# TIGR01777 family protein: a three-helix minibinder, mutation by mutation

The surface covered here is largely greasy: two helical stretches and the loops beside them, rich in leucine, isoleucine, valine, proline and aromatic side chains, with a few charged residues at the edge. It belongs to a TIGR01777 family protein from Chlorobiaceae, and the sequence shown may be one domain of it. The binder is a 68-residue minibinder. Structures and outcomes alike are computed, not measured: each change in binding is a structure prediction model's judgment of the variant's interface.

Target sequence: MEGHIVITGATGVIGSEVARRLIKSGREVVVFARSPQSAAAKVPGAADYVRWDSDMAPDGWSSSIDGAYAVIHLAGRPLLETRWTEEHKVACYDSRIKGTRALVAAMASASVKPKVFVSSSAIGYYGSFDRCEETDPLTEKAAPGKDFLAKICFDWEKEARPAETLGTRVVLLRTGIVLSTKGGMLQKMMIPFSYFVGGPVGSGDQCLSWIHLDDEVSIILQALDNADWSGPVNAVAPEPVSMKAFADSLGLVMHRPSLFPVPKLAVQILLGEGADYAVKGQKVSPEFLKERDFHFAWPSLNEALADLVSRGI

Starting binder sequence: SDDDEEMERVLRKFLKKYPGKALKNPPAVVEDAIEIAKEYDSNELLGGLMLIVVMLVDRDARAEAAAN

Co-folded model of the target and the binder:
């Protein structure tokens, strides 16, 4: 594999670990970040740190796309960081759609096209469901849902696909709930559990299609090397669980009770319309990965949680 | 319902109590949430108050990072 690897979203939980592993393996990494100086502190050892945001004119960053072996595109405004105003919803949509469009336009203008484009999506592509038993498992062949998150994911993937016409292999990564003690849902839930007052969010009946951070990173890295990996890929562990089962397992691993459910009303006060996406879920099956005999290091929830908590990752 | 209305009132009052200071002393904020919930003997109220604690601490951390 010749050429550097461009990574957007490299300061996030997933992106920083992908970047660190590629750097450690001797690959040239070019980090696209809103603050190159902060990115260099967090992910040292990249070949370059280039200022990039989804709405920037290409003059300062597009030359880094030319001759790249791969682009790993993970950037997007976090959906559940704040109350869902119209402004926040637009920012979440635009950061993904415009950012992806800009990257593909830069690939089209490059003299030497990237060979691989790993573009982020999410299992929100399929819609949002109240109960884990509400649907059969959703494979990569399932239709998109119709809610706002599904619209984002559908349009996000639609902006990535034209890179195929350039001869670039496109992987559309439909990521589930990535488990890490450094961010995301698990990090937040561990706080009340650490005070003996943890519990499930919402009804507890919604499905969590989770994945251990190490397995998410492994999927991204293997997408770079496997020429037959293209199209949508559900990046989820093979056994989804209910939110109730997740909370119970977390309590067992942490040696804490799981007795203090978080009512939907509290989520609504904080997130407004966004609350529905925090108290619903998707039952997702990683059929693409199963068909290719992908090895999950952490296929079972209890062992995955025990590993994450013990290593602090 | 009357229980939902009372829970909402308590949760909104708690949210207003910490308009940008939760990061400075998270254990004190947790203790306040526990004491409030004891008055109502409600596991769900405590769960809701703890979500507010988590989100306020996270919001304060992001605001402090942006200011630096």

In the starting model, binder helix 1 (M7, E8, L11, R12, L15) lies along target residues P263 to L270. Helix 3 does most of the remaining work. Its L46, M50, L51, I52, V54 and M55 cover nonpolar target residues, N43 hydrogen-bonds to the backbone of target L259, and R62 forms a salt bridge with target E81. Helix 2 contributes V30, against target Y195. Each variant below is compared with the parent sequence, meaning the best design so far.

## 1. L51D

Affinity annotation (L51D): a large predicted decline from the parent sequence, which stays in place. L51 sits mid-helix 3 and touches target V262, A266, V267 and L270. D51 keeps only V262, and binder N43 also loses its hydrogen bond to the backbone of L259. The likely reason is charge: aspartate is poorly suited to a patch made entirely of nonpolar side chains.

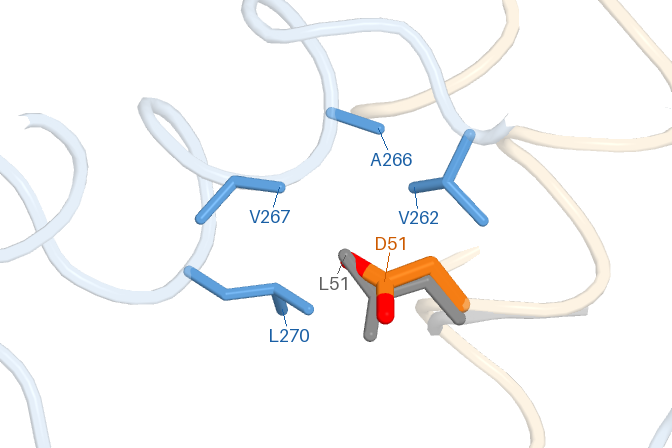
Binder L51D, with the old side chain in gray, the new one in orange and target residues V262, A266, V267 and L270 in blue. Here and below, any dashes link polar atoms that lie close in one sampled model; the text counts only contacts that most of the models share.

## 2. V30I and G47N

Of the two, the parent sequence and the variant carrying V30I with G47N, the predicted better binder is the parent sequence, by a wide margin. V30, on helix 2, rests against target Y195. G47, on helix 3, lies close to target F260, P261, V262 and P263 while making only slight contact. In the variant, neither new residue is placed with confidence, so there are no reliable new contacts to read. Asparagine adds bulk and polarity where glycine has no side chain, which may be part of the problem, but the pair was not separated and neither mutation can be blamed alone.

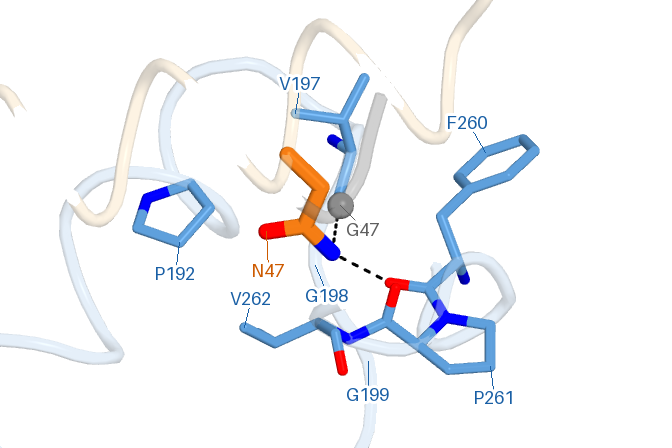
Binder G47N, with target residues P192, V197, G198, G199, F260, P261 and V262.

## 3. L46Q and G48L

Carrying L46Q and G48L, the binder is predicted to bind far worse than the parent sequence, which is kept. Both positions are on helix 3. L46 packs against target V197 and F260, while G48 lies near P261, V262, P263 and A266 with little direct contact. The model gives no trustworthy placement for Q46 or L48. One mutation swaps a nonpolar side chain for a polar one and the other adds bulk at a glycine; either could plausibly hurt, and the result doesn't say which does.

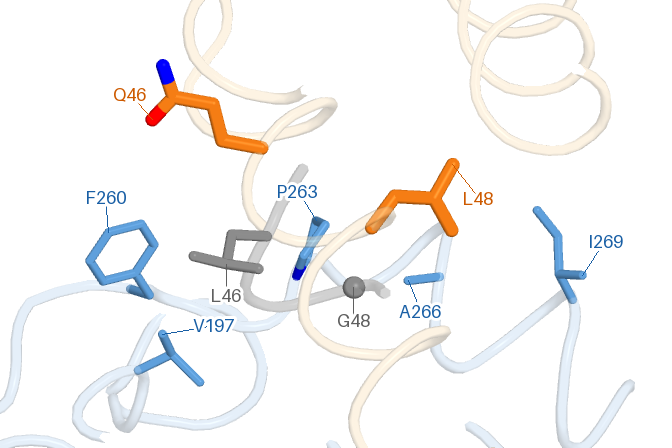
Binder G48L and L46Q, with target residues V197, F260, P263, A266 and I269.

## 4. M55F

Against the target, the M55F variant is predicted to perform better than the parent sequence, and it becomes the new parent. Position 55 is on helix 3, where methionine packs on target L270. Phenylalanine keeps that contact, while binder R62 loses its packing on target E81. The contact list therefore shows no gain. A broad aromatic ring may simply cover the nonpolar surface around L270 better, but that is an inference.

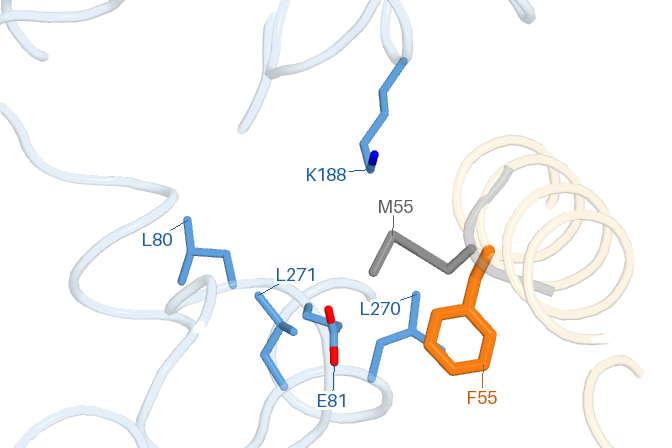
Binder M55F, with target residues L80, E81, K188, L270 and L271.

## 5. L51Y

Affinity annotation (L51Y): no predicted departure from the parent sequence, so F55 is carried forward without this mutation. Y51 still packs on target V262, V267 and L270. It gives up A266, while binder L11 gains a contact with L265. Unlike aspartate, tyrosine is uncharged and has a large aromatic ring, which probably lets it stay among these nonpolar neighbors.

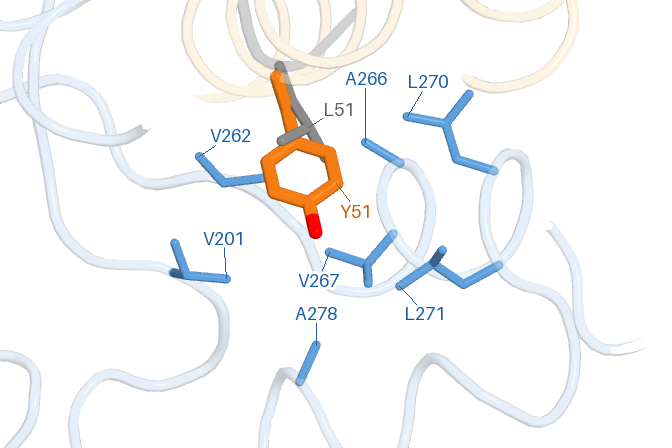
Binder L51Y, with target residues V201, V262, A266, V267, L270, L271 and A278.

## 6. D4L

Of the two, the parent sequence and the D4L variant, neither is the predicted better binder; the parent is retained. D4 lies near the start of helix 1, at the fringe of the interface, and only grazes target L265. L4 does no more than that, although binder L11 picks up a contact with L265. Removing a charge and adding a nonpolar side chain probably matters little where the target is hardly within reach.

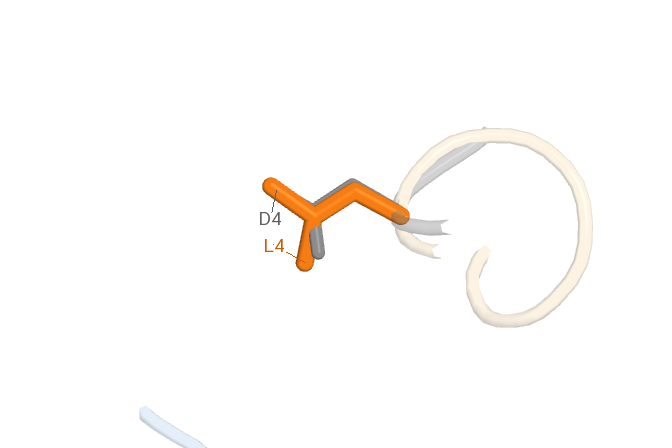
Binder D4L, with no target residue close enough to be drawn.

## 7. E8L and E44I

Carrying E8L and E44I, the binder is predicted to bind worse than the parent sequence, which remains unchanged. On helix 1, E8 packs on target L265, and L8 touches both L265 and I269. On helix 3, E44 and its replacement I44 both pack on P263. Binder D4 also gains L265. Against this, M7 loses L265, I52 loses L270, and N43 loses its hydrogen bond to the backbone of L259. Those losses may outweigh the added nonpolar contact, but the two mutations came together and their effects can't be divided.

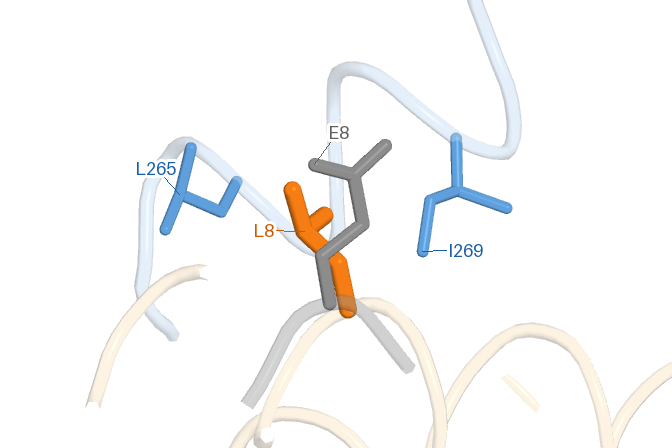
Binder E8L, with target residues L265 and I269.

## 8. P26L and L51Y

Against the target, the variant with P26L and L51Y is predicted to perform better than the parent sequence, and both mutations are carried forward alongside F55. P26, on helix 2, hardly meets target Y195; L26 packs on it. Nearby, binder I34 gains target V197. Y51 again holds V262, V267 and L270 without A266. Since L51Y alone made no difference on the same parent, the gain probably depends on P26L, perhaps through leucine's larger nonpolar side chain against Y195. P26L was never tried alone, so a joint effect remains possible.

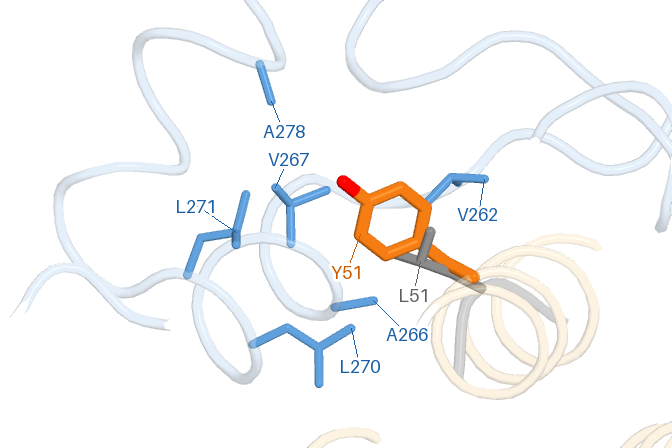
Binder L51Y, with target residues V262, A266, V267, L270, L271 and A278.

## 9. N43R

Affinity annotation (N43R): no predicted departure from the parent sequence, which is kept. At this helix 3 position, asparagine hydrogen-bonds to the backbone of target L259 and packs on F260. R43 loses the hydrogen bond but keeps F260. Arginine's long side chain may make up for the lost bond through packing.

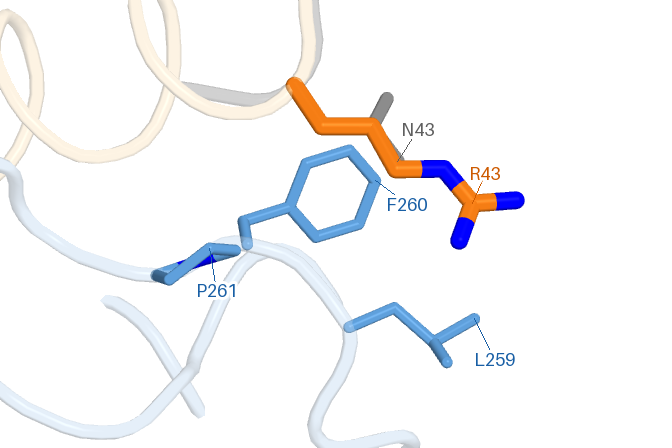
Binder N43R, with target residues L259, F260 and P261.

## 10. N43R and V54T

Of the two, the parent sequence and the variant with N43R and V54T, neither is predicted to bind better, and the parent stands. R43 now packs on target L259 as well as F260. On helix 3, T54 keeps all of V54's contacts: K188, I191 and P192. Threonine is close to valine in size, which fits the unchanged contacts. Elsewhere, binder F55 gains T82, V57 gains I191 and D58 forms a salt bridge with K188, while I34 loses V197. These shifts bring no predicted net benefit.

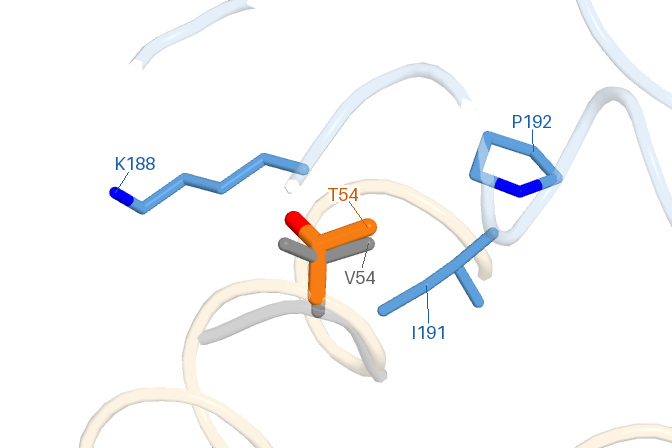
Binder V54T, with target residues K188, I191 and P192.

## 11. N43R and R62K

Carrying N43R and R62K, the binder is predicted to bind like the parent sequence, which is unchanged. R43 trades the hydrogen bond for packing on target L259 and F260. R62, toward the end of helix 3, has a salt bridge, a backbone hydrogen bond and packing, all with target E81; K62 keeps only the salt bridge. Retaining the positive charge opposite E81 may be what matters most here.

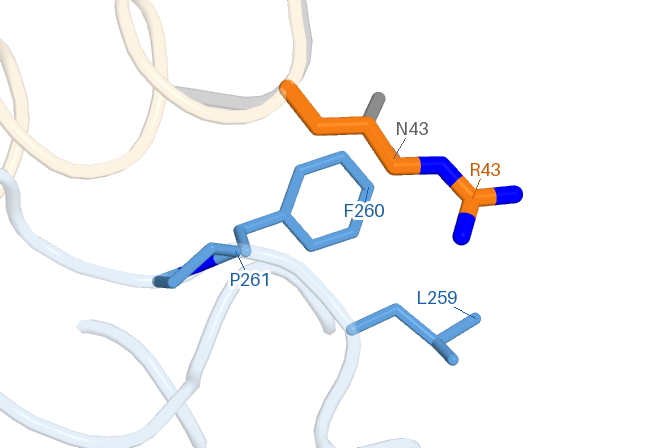
Binder N43R, with target residues L259, F260 and P261.

## 12. R62K

Against the target, the R62K variant is predicted to perform on par with the parent sequence, and R62 stays. Tested alone, lysine again keeps the salt bridge with target E81 and loses the backbone hydrogen bond and the packing. This agrees with the idea that charge is the main requirement at this edge.

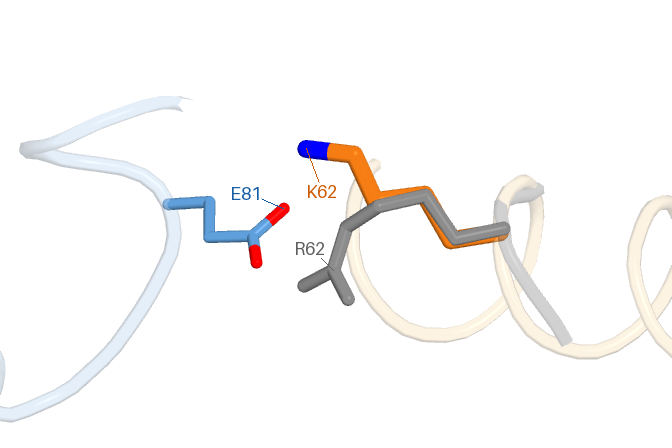
Binder R62K, with target residue E81.

## 13. N43R and F55M

Affinity annotation (N43R with F55M): no predicted departure from the parent sequence, which is retained. M55 packs on target L270 just as F55 does, and R43 packs on L259 and F260. Binder Y51 gains A266, and D58 gains a salt bridge with K188. Phenylalanine's earlier advantage over methionine doesn't show here, perhaps because the surrounding sequence has changed or because these other contacts compensate.

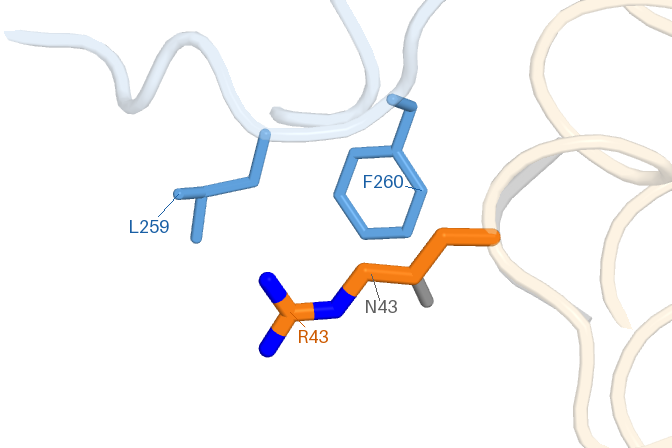
Binder N43R, with target residues L259 and F260.

## 14. N43R and I52V

Of the two, the parent sequence and the variant with N43R and I52V, neither is the predicted better binder, so the parent is kept. I52, on helix 3, packs on target L270; the shorter V52 only brushes it. Binder E8 also loses L265 and I34 loses V197, while R43 packs on L259 and F260. The contacts alone don't explain why these losses cost nothing.

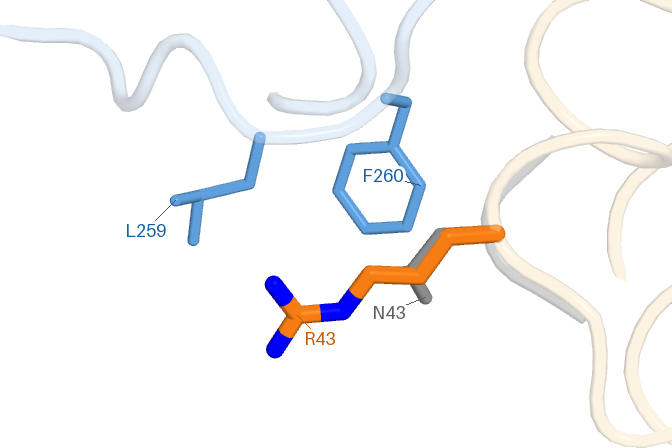
Binder N43R, with target residues L259 and F260.

## The final design

The best design carries P26L, L51Y and M55F, and is predicted to bind far better than the starting sequence.

Final binder sequence: SDDDEEMERVLRKFLKKYPGKALKNLPAVVEDAIEIAKEYDSNELLGGLMYIVVFLVDRDARAEAAAN

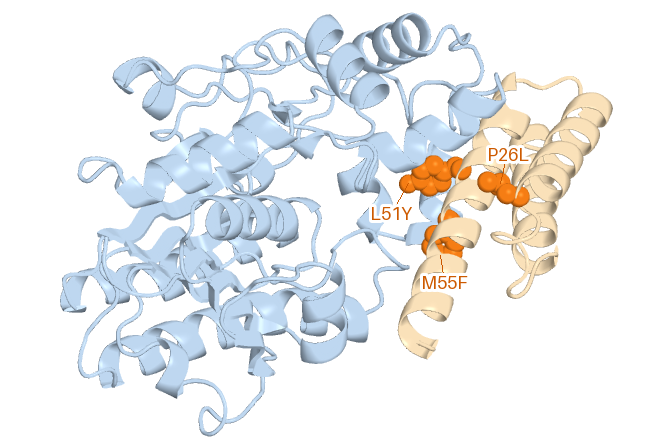
The whole final complex, with the target in pale blue, the binder in pale orange and the side chains that differ from the start as orange spheres.

## What this target wants from a binder

The predictions favor a nonpolar helix 3 set against target V262, V267 and L270. Position 51 accepts leucine or tyrosine but not aspartate. Position 55 suits a large nonpolar side chain; phenylalanine beat methionine once, but not in the later background. Valine or threonine serves at 54, and isoleucine or valine at 52.

On helix 2, a leucine at 26 that reaches target Y195 looks favorable, though it was only seen together with L51Y. At the edges, position 43 tolerates asparagine or arginine, and position 62 needs a positive charge facing E81, from either arginine or lysine.

What to avoid most clearly is a negative charge at 51. More tentatively, the predictions advise against changing G47 together with V30, G48 together with L46, or E8 together with E44, since each pair lowered predicted binding without showing which mutation was responsible.